The target is a helix-turn-helix protein from Clostridia, or possibly one domain of it. The site is a largely hydrophobic patch on its helices, together with the neighbouring loops and the N-terminal stretch, and the binder is a nanobody. Every structure here is predicted, and every change in binding comes from a computational model assessing those structures, with nothing measured.

Target sequence: MERPRFDIVASGERMREIRRQRNISVKQVMEYMGFESTQAVYKWEAGKCYPQADNLVALAILYNVSPMELLVEEDRVSSSSCLWGNLFAA

Starting nanobody: QVQLVESGGGSVQPGGSLRLSCVVSGYTFSIFFIGWFRQVPGKGLEWVSGIIWKKGGTYYADSVKGRFTISQDNAKNTVYLQMNSLKPEDTAMYYCAAFTYDSSTENYGSYWGKGTQVTVSS

A model of the two together, with the target as the first chain:
């Protein structure tokens, strides 16, 4: 079975959407992570880079979601029936 | 490269139980999360349950909470899905998938098993 690829921009947008739904500020994420600035969180949400796996898991715990709800599959083929659609849609 | 092999599927009557196993091998250092997914023919994949690799931490779709339990045996690199109080709507092909992060490429990926059939009917 072909493996899904992830879309870094869509994944960042999903992270922002979930954070906002939980009423969590970027500064609160920074403080939870122990970061010195908000730069990393903004970069993730803008799709400039992924969080490393440890940080992705930490975000999932903070947002009370599965780590996979923070990653969005890339659209691989224009298909009326997307086998690899949003696997973790709530 | 990660390989996953599911087993434990079969046919049961409503209210019955099954335990699925997913044996994971290969480059397992890259894995951070294992999930169970299911698919009814002609439908998309539905996420069922997941576990944070090695560290624990379990997640369930609302449709299976209280009935299914995911667990892992770290010594055997095996993830289990205990399915209790099975219903006809649980009938599907069940897949396990490993989700990976590669620090050298800074990218996420996934690997999937071939699936095991679960059929719940009177």
């Amino acid at each position: 079975m072909e493996r899904p690829r992830f879309d870094i921009v869509a994944s960042g947008e999903r992270m922002r959407e979930i954070r906002r739904q939980r009423n969590i500020s970027v500064k609160q994420v920074m403080e939870y992570m122990g970061f010195e600035s908000t730069q990393a969180v903004y970069k993730w949400e803008a799709g400039k880079c992924y969080p490393q796996a440890d940080n992705l898991v930490a975000l999932a715990i903070l947002y009370n979601v599965s780590p996979m709800e923070l990653l969005v599959e890339e659209d691989r083929v224009s298909s009326s029936s997307c086998l690899w659609g949003n696997l973790f849609a709530a | 490269q990660v390989q996953l092999v599911e087993s434990g599927g079969g046919s049961v009557q409503p209210g019955g139980s099954l335990r699925l196993s997913c044996v994971v091998s290969g480059y397992t250092f890259s894995i951070f999360f294992i999930g169970w997914f299911r698919q009814v023919p002609g439908k998309g994949l539905e996420w069922v349950s997941g576990i944070i690799w090695k560290k624990g931490g379990t997640y369930y779709a609302d449709s299976v909470k209280g009935r299914f339990t995911i667990s892992q045996d770290n010594a055997k690199n095996t993830v289990y899905l205990q399915m209790n109080s099975l219903k006809p709507e649980d009938t599907a092909m069940y897949y396990c998938a490993a989700f990976t992060y590669d620090s050298s490429t800074e990218n996420y990926g996934s690997y999937w098993g071939k699936g095991t059939q679960v059929t719940v009917s009177s």

At the outset, the nanobody's F32 and F33 in CDR1 cover the target's A53, L56, P67 and M68, while Y59 in CDR2 lies along target residues V65 to P67. CDR3 brings the rings of F99, Y101 and Y108 to the surface around the target's F6, Y50 and A53, and framework residues meet both ends of the target chain. Each variant is compared with the parent sequence, meaning the best design up to that point.

F99L/N107Y/S110F, all in CDR3, comes out far behind in the prediction. In the parent, F99 rests against the target's F6 and M68, whereas N107 and S110 only graze the surface. The variant has no reliable pose, so its contacts cannot be read. Losing the ring at 99 could be responsible, as could adding bulky rings at the rim.

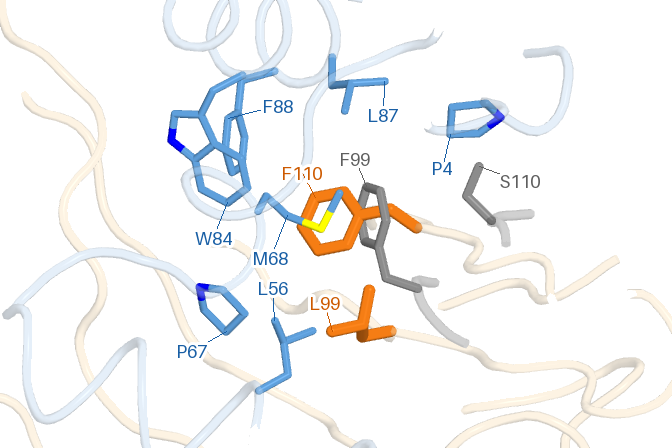
Binder replacements S110F and F99L, with old side chains in gray, new ones in orange, and target residues including P4, M68 and F88 in blue. Only one of the repeated predictions is pictured each time, with dashes for its possible hydrogen bonds; the text goes by what most predictions agree on, which may be fewer bonds.

With F99Y/N107D, the prediction again falls far behind the parent. This adds a hydroxyl to the ring facing the target's F6 and M68 and puts a negative charge near its Y50. The complex is too uncertain to show whether either group is at fault.

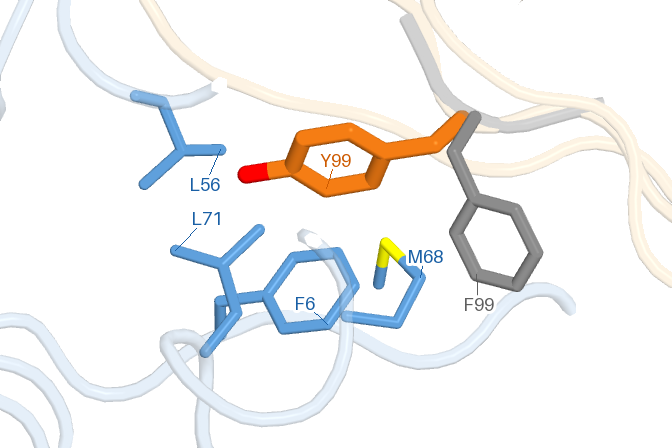
F99Y, overlaid on the parent's pose, beside target residues F6, L56, M68 and L71.

Y108H/G109A also ends up far behind. The binder's Y108 nestles among the target's F6, Y50, L56 and L71 and hydrogen-bonds to the backbone of P51 and A53. A shorter, more polar histidine would probably struggle to do both jobs. However, alanine also restricts the adjoining glycine position, and there is no dependable structure to help separate the effects.

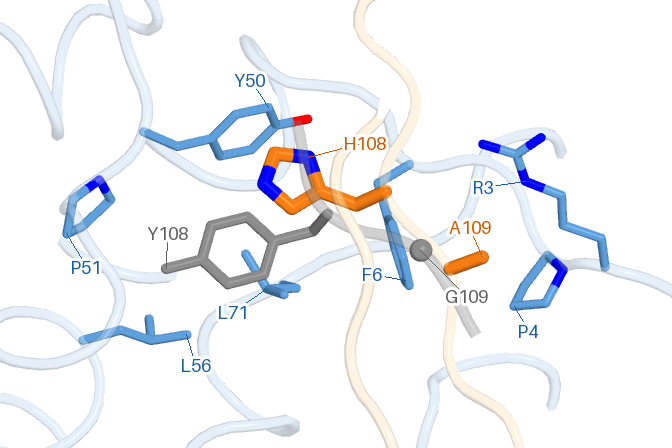
Y108H and G109A with target residues including F6, Y50, P51 and L71.

F29S/Y101W comes out ahead in the prediction. Position 29 in CDR1 makes no consistent target contact as either residue. In CDR3, W101 keeps the tyrosine's contacts with the target's Q52 and A53 and extends to Y50, although framework W47 loses the target's F88. The broader indole is the likelier source of the gain, but an indirect effect of S29 remains possible. Both replacements enter the parent sequence.

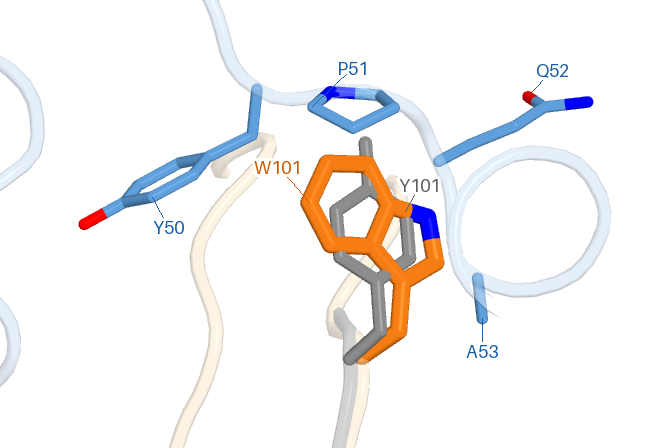
Y101W alongside the target's Y50, P51, Q52 and A53.

The prediction puts F33Y/E106T behind this new parent. Y33 sits on the target's P67 and M68 as phenylalanine did, and T106 in CDR3 brushes its Y50 as glutamate did. The binder's W47 even gains a contact with the target's S66, so the contacts leave the setback unexplained.

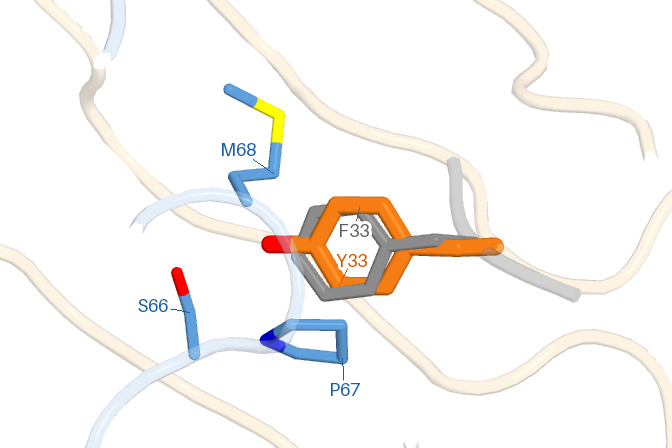
F33Y next to target residues S66, P67 and M68.

I52W/N107R lands far behind. I52 in CDR2 fits against the target's V57, and N107 lies at the edge of the interface by the target's Y50. Both replacements are much larger, and tryptophan may crowd a space suited to isoleucine, though without a credible pose that is conjecture.

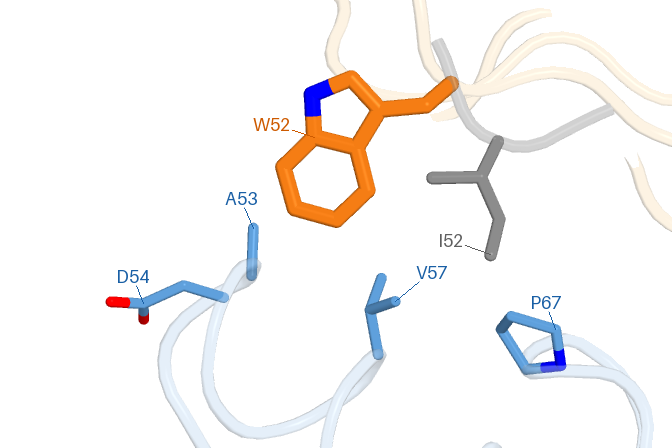
I52W with the target's A53, D54, V57 and P67.

Y59S/Y108A/S110R trails the parent by a wide margin, and the model cannot place it with confidence. It strips away the ring lying along the target's V65 to P67 and the ring lodged between its F6 and Y50. It also changes S110, whose backbone hydrogen-bonds to the target's R3. The loss of so much aromatic surface is the most plausible cause.

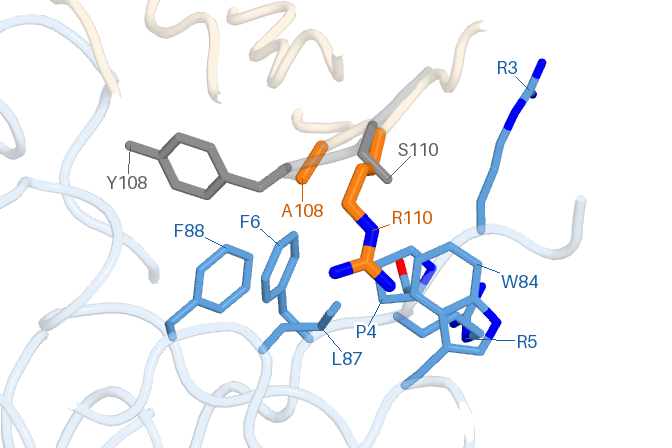
Y108A and S110R, superimposed on the parent's pose, with target residues including R3, P4, R5 and F6.

F99Y/N107D, now made on the parent carrying S29 and W101, comes out about level. Y99 retains the phenylalanine's contacts with the target's F6, M68 and F88, and D107 only skims its R5 and Y50. Framework F37 and W47 pick up the target's M68, with F37 giving up L87. The parent stays, but the earlier collapse of this same pair evidently depends on the surrounding sequence.

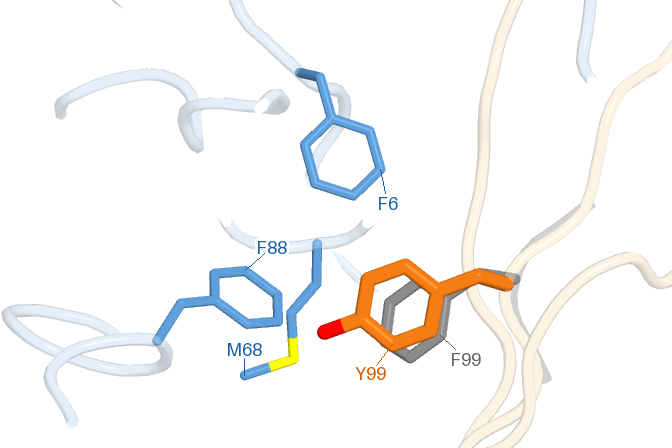
F99Y among target residues F6, M68 and F88.

Y59F/G109P/Y111D comes out far behind in the prediction. The binder's Y59 loses its hydroxyl, while G109 and Y111, which lightly touch the target's F6 and R3 respectively, become rigid and acidic in turn. Proline could distort CDR3 right beside Y108, but no trustworthy pose emerges to confirm it.

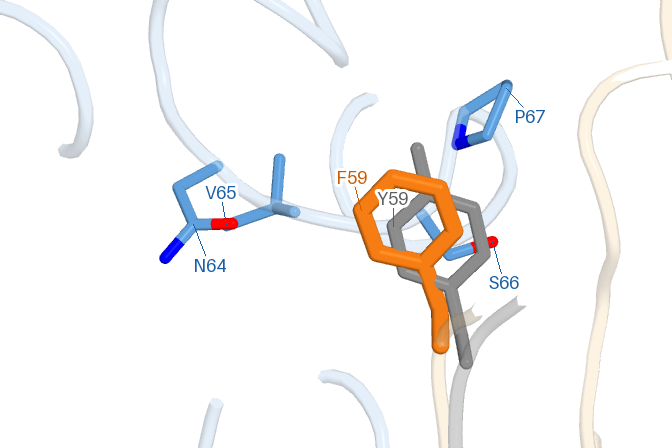
Y59F beside the target's N64, V65, S66 and P67.

F99Y/S110R moves ahead of the parent. R110 trades the serine's backbone hydrogen bond to the target's R3 for packing against P4 and a salt bridge with E73. Y99 stays on the target's F6 and M68 but leaves F88. Elsewhere, the binder's F32 and F33 gain the target's P67 and S66 respectively, and F37 swaps the target's L87 for M68. Since F99Y made little difference when paired with N107D on this parent, arginine's long reach to an acidic partner probably explains the gain. Both replacements are carried forward.

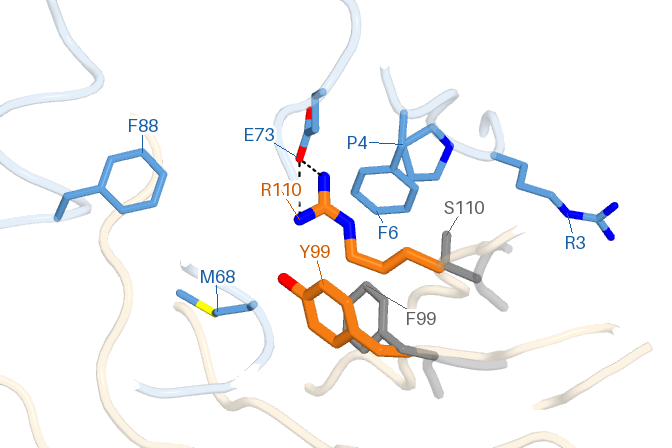
F99Y and S110R with target residues including P4, F6, M68 and E73.

N107E/G109D/Y111K comes out ahead in the prediction and becomes the parent sequence. Where glycine only grazed the target's F6, D109 forms a salt bridge with its R5. E107 remains peripheral, and K111 gives up the tyrosine's packing and hydrogen bond with the target's R3. The pose shifts, bringing the binder's I52 onto the target's P67. R110 keeps its bridge and now lies on the target's F6, close to the like charge of R5. The aspartate may help by both pairing with R5 and offsetting that repulsion, although it is not tested alone.

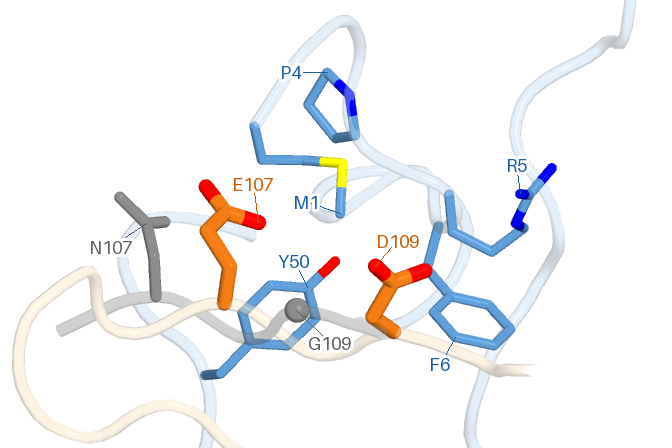
G109D and N107E near the target's P4, R5, F6 and Y50.

F33K/R110S drops far behind, with no settled pose. Lysine puts a charge where the binder's F33 covered the target's S66, P67 and M68, and serine cannot maintain the salt bridge to its E73. Either loss could be costly.

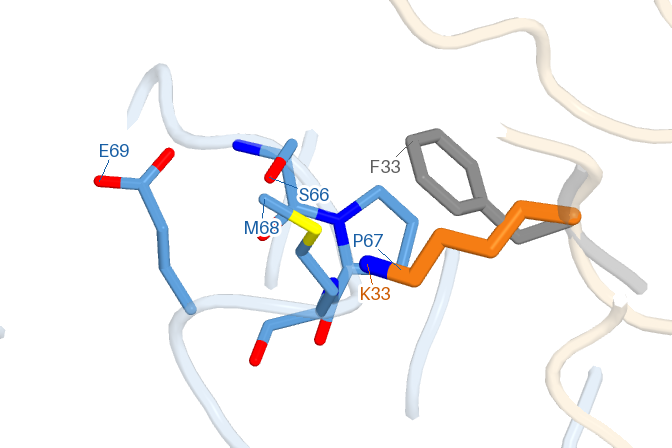
F33K, placed on the parent's pose, by target residues S66, P67, M68 and E69.

For E107T/Y108S/R110D, the result is likewise far behind. E107 has little contact to lose, but serine removes the extensively packed Y108 ring, and aspartate reverses the charge facing the target's E73. Those two are the natural suspects, though the variant's own contacts are unresolved.

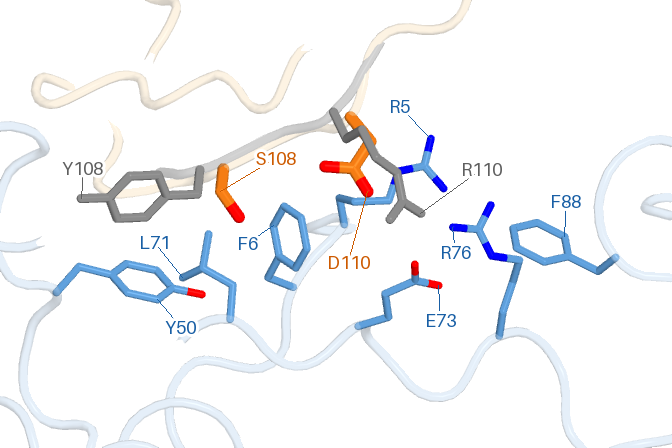
Y108S and R110D, overlaid on the parent's pose, with target residues including F6, Y50, L71 and E73.

The prediction leaves Y99K/D109K/R110Y far behind and finds no convincing arrangement for it. One lysine replaces a ring on the target's nonpolar F6 and M68, another would confront its R5, and tyrosine removes the positive partner for its E73. Packing and charge pairing probably suffer together.

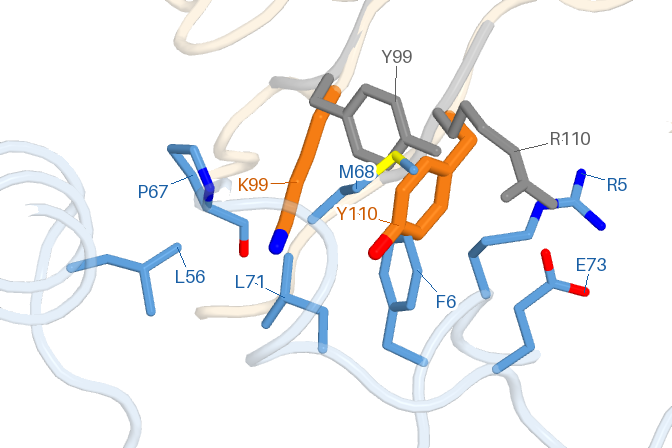
R110Y and Y99K, mapped onto the parent's pose, with the target's R5, F6, M68 and E73.

F32M/F33S/R110A finishes far behind as well. The two CDR1 phenylalanines together cover the target's A53, L56, V57 and S66 to M68. A flexible methionine and a small serine are unlikely to reproduce that surface, and alanine forfeits the bridge to the target's E73. No firm pose is available to apportion the damage.

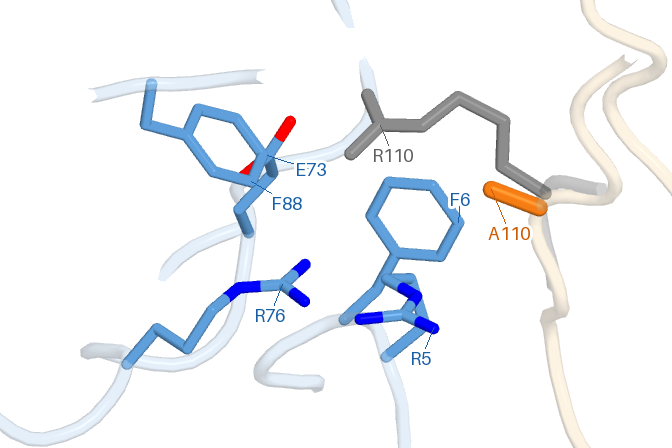
R110A, set onto the parent's pose, near target residues R5, F6, E73 and R76.

Y99Q/E107T comes out far behind in the prediction, again without a reliable complex. Because E107 scarcely meets the target, suspicion falls on exchanging the ring against the target's F6 and M68 for a polar amide. That would fit the poor showing of the variants with leucine or lysine at 99.

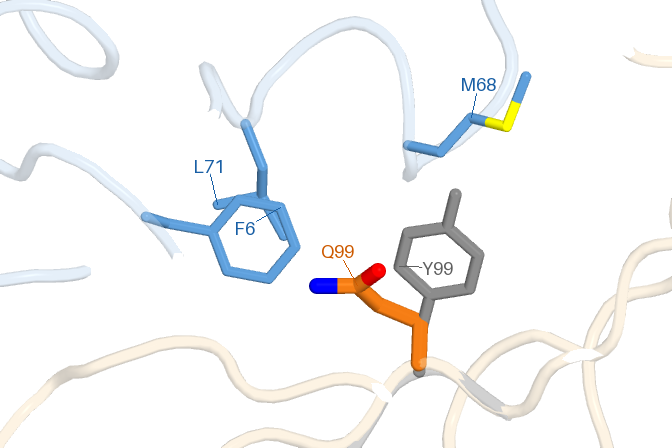
Y99Q, superimposed on the parent's pose, with the target's F6, M68 and L71.

F32Y/F33I/K111Y falls a long way behind and cannot be positioned with any certainty. K111 has no stable contact, and tyrosine occupied that position in earlier parents, so CDR1 is the likelier problem. A hydroxyl near the target's L56 and V57, or a branched side chain over its P67 and M68, may fit poorly despite the broadly similar chemistry.

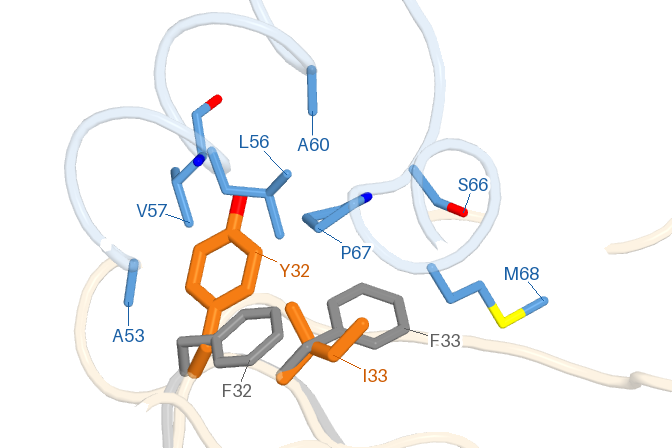
F32Y and F33I, laid over the parent's pose, with target residues including L56, V57, P67 and M68.

I52T/Y108F comes out behind. F108 preserves the tyrosine's packing but, lacking the hydroxyl, loses the hydrogen bonds to the target backbone at P51, Q52 and A53. The smaller T52 hardly reaches the target's V57 and P67. In addition, the binder's F32 loses the target's V57, and Y59 loses its hydrogen bond to the target's V65 backbone. Either replacement could account for the decline, and neither is kept.

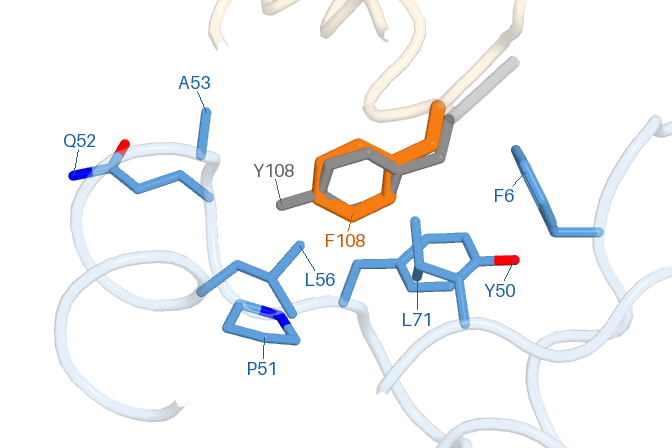
Y108F among target residues F6, Y50, P51, Q52, A53, L56 and L71.

The best design overall carries F29S/F99Y/Y101W/N107E/G109D/S110R/Y111K. It comes out far ahead of the starting nanobody in the prediction, with a confidently modelled interface.

Final sequence: QVQLVESGGGSVQPGGSLRLSCVVSGYTSSIFFIGWFRQVPGKGLEWVSGIIWKKGGTYYADSVKGRFTISQDNAKNTVYLQMNSLKPEDTAMYYCAAYTWDSSTEEYDRKWGKGTQVTVSS

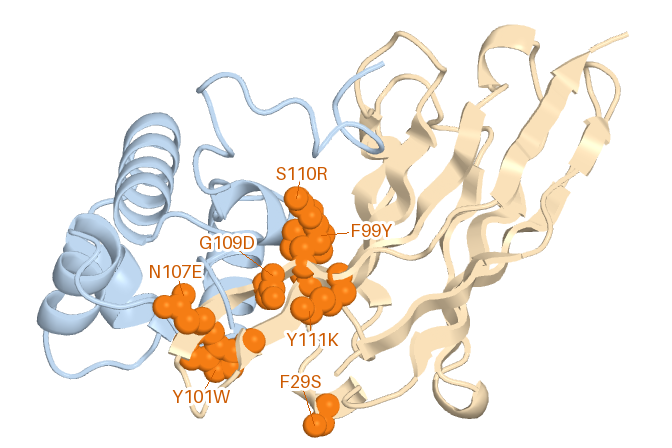
The whole final complex, with the target in pale blue, the binder in pale orange and side chains that differ from the start as orange spheres.

Against this target, the predictions favor an aromatic core with complementary charges at its edge. At binder position 108 they favor tyrosine, which both packs among the target's F6, Y50, L56 and L71 and hydrogen-bonds to its backbone. Position 99 suits phenylalanine or tyrosine against the target's F6 and M68, and 101 suits a tryptophan that reaches its Y50. Phenylalanines at 32 and 33, isoleucine at 52 and tyrosine at 59 cover the patch around the target's V57 and P67, with framework W47 and W112 resting on its M68 and L87. At the rim, the favored pairings are aspartate at 109 with the target's R5 and arginine at 110 with its E73.

The predictions disfavor variants that shrink the core rings or replace them with charges, remove or reverse those rim charges, put tryptophan or threonine at 52, or put proline at 109. Because the replacements always come in combination, these preferences are inferences, best supported where several variants agree: keep the rings at 33, 99 and 108.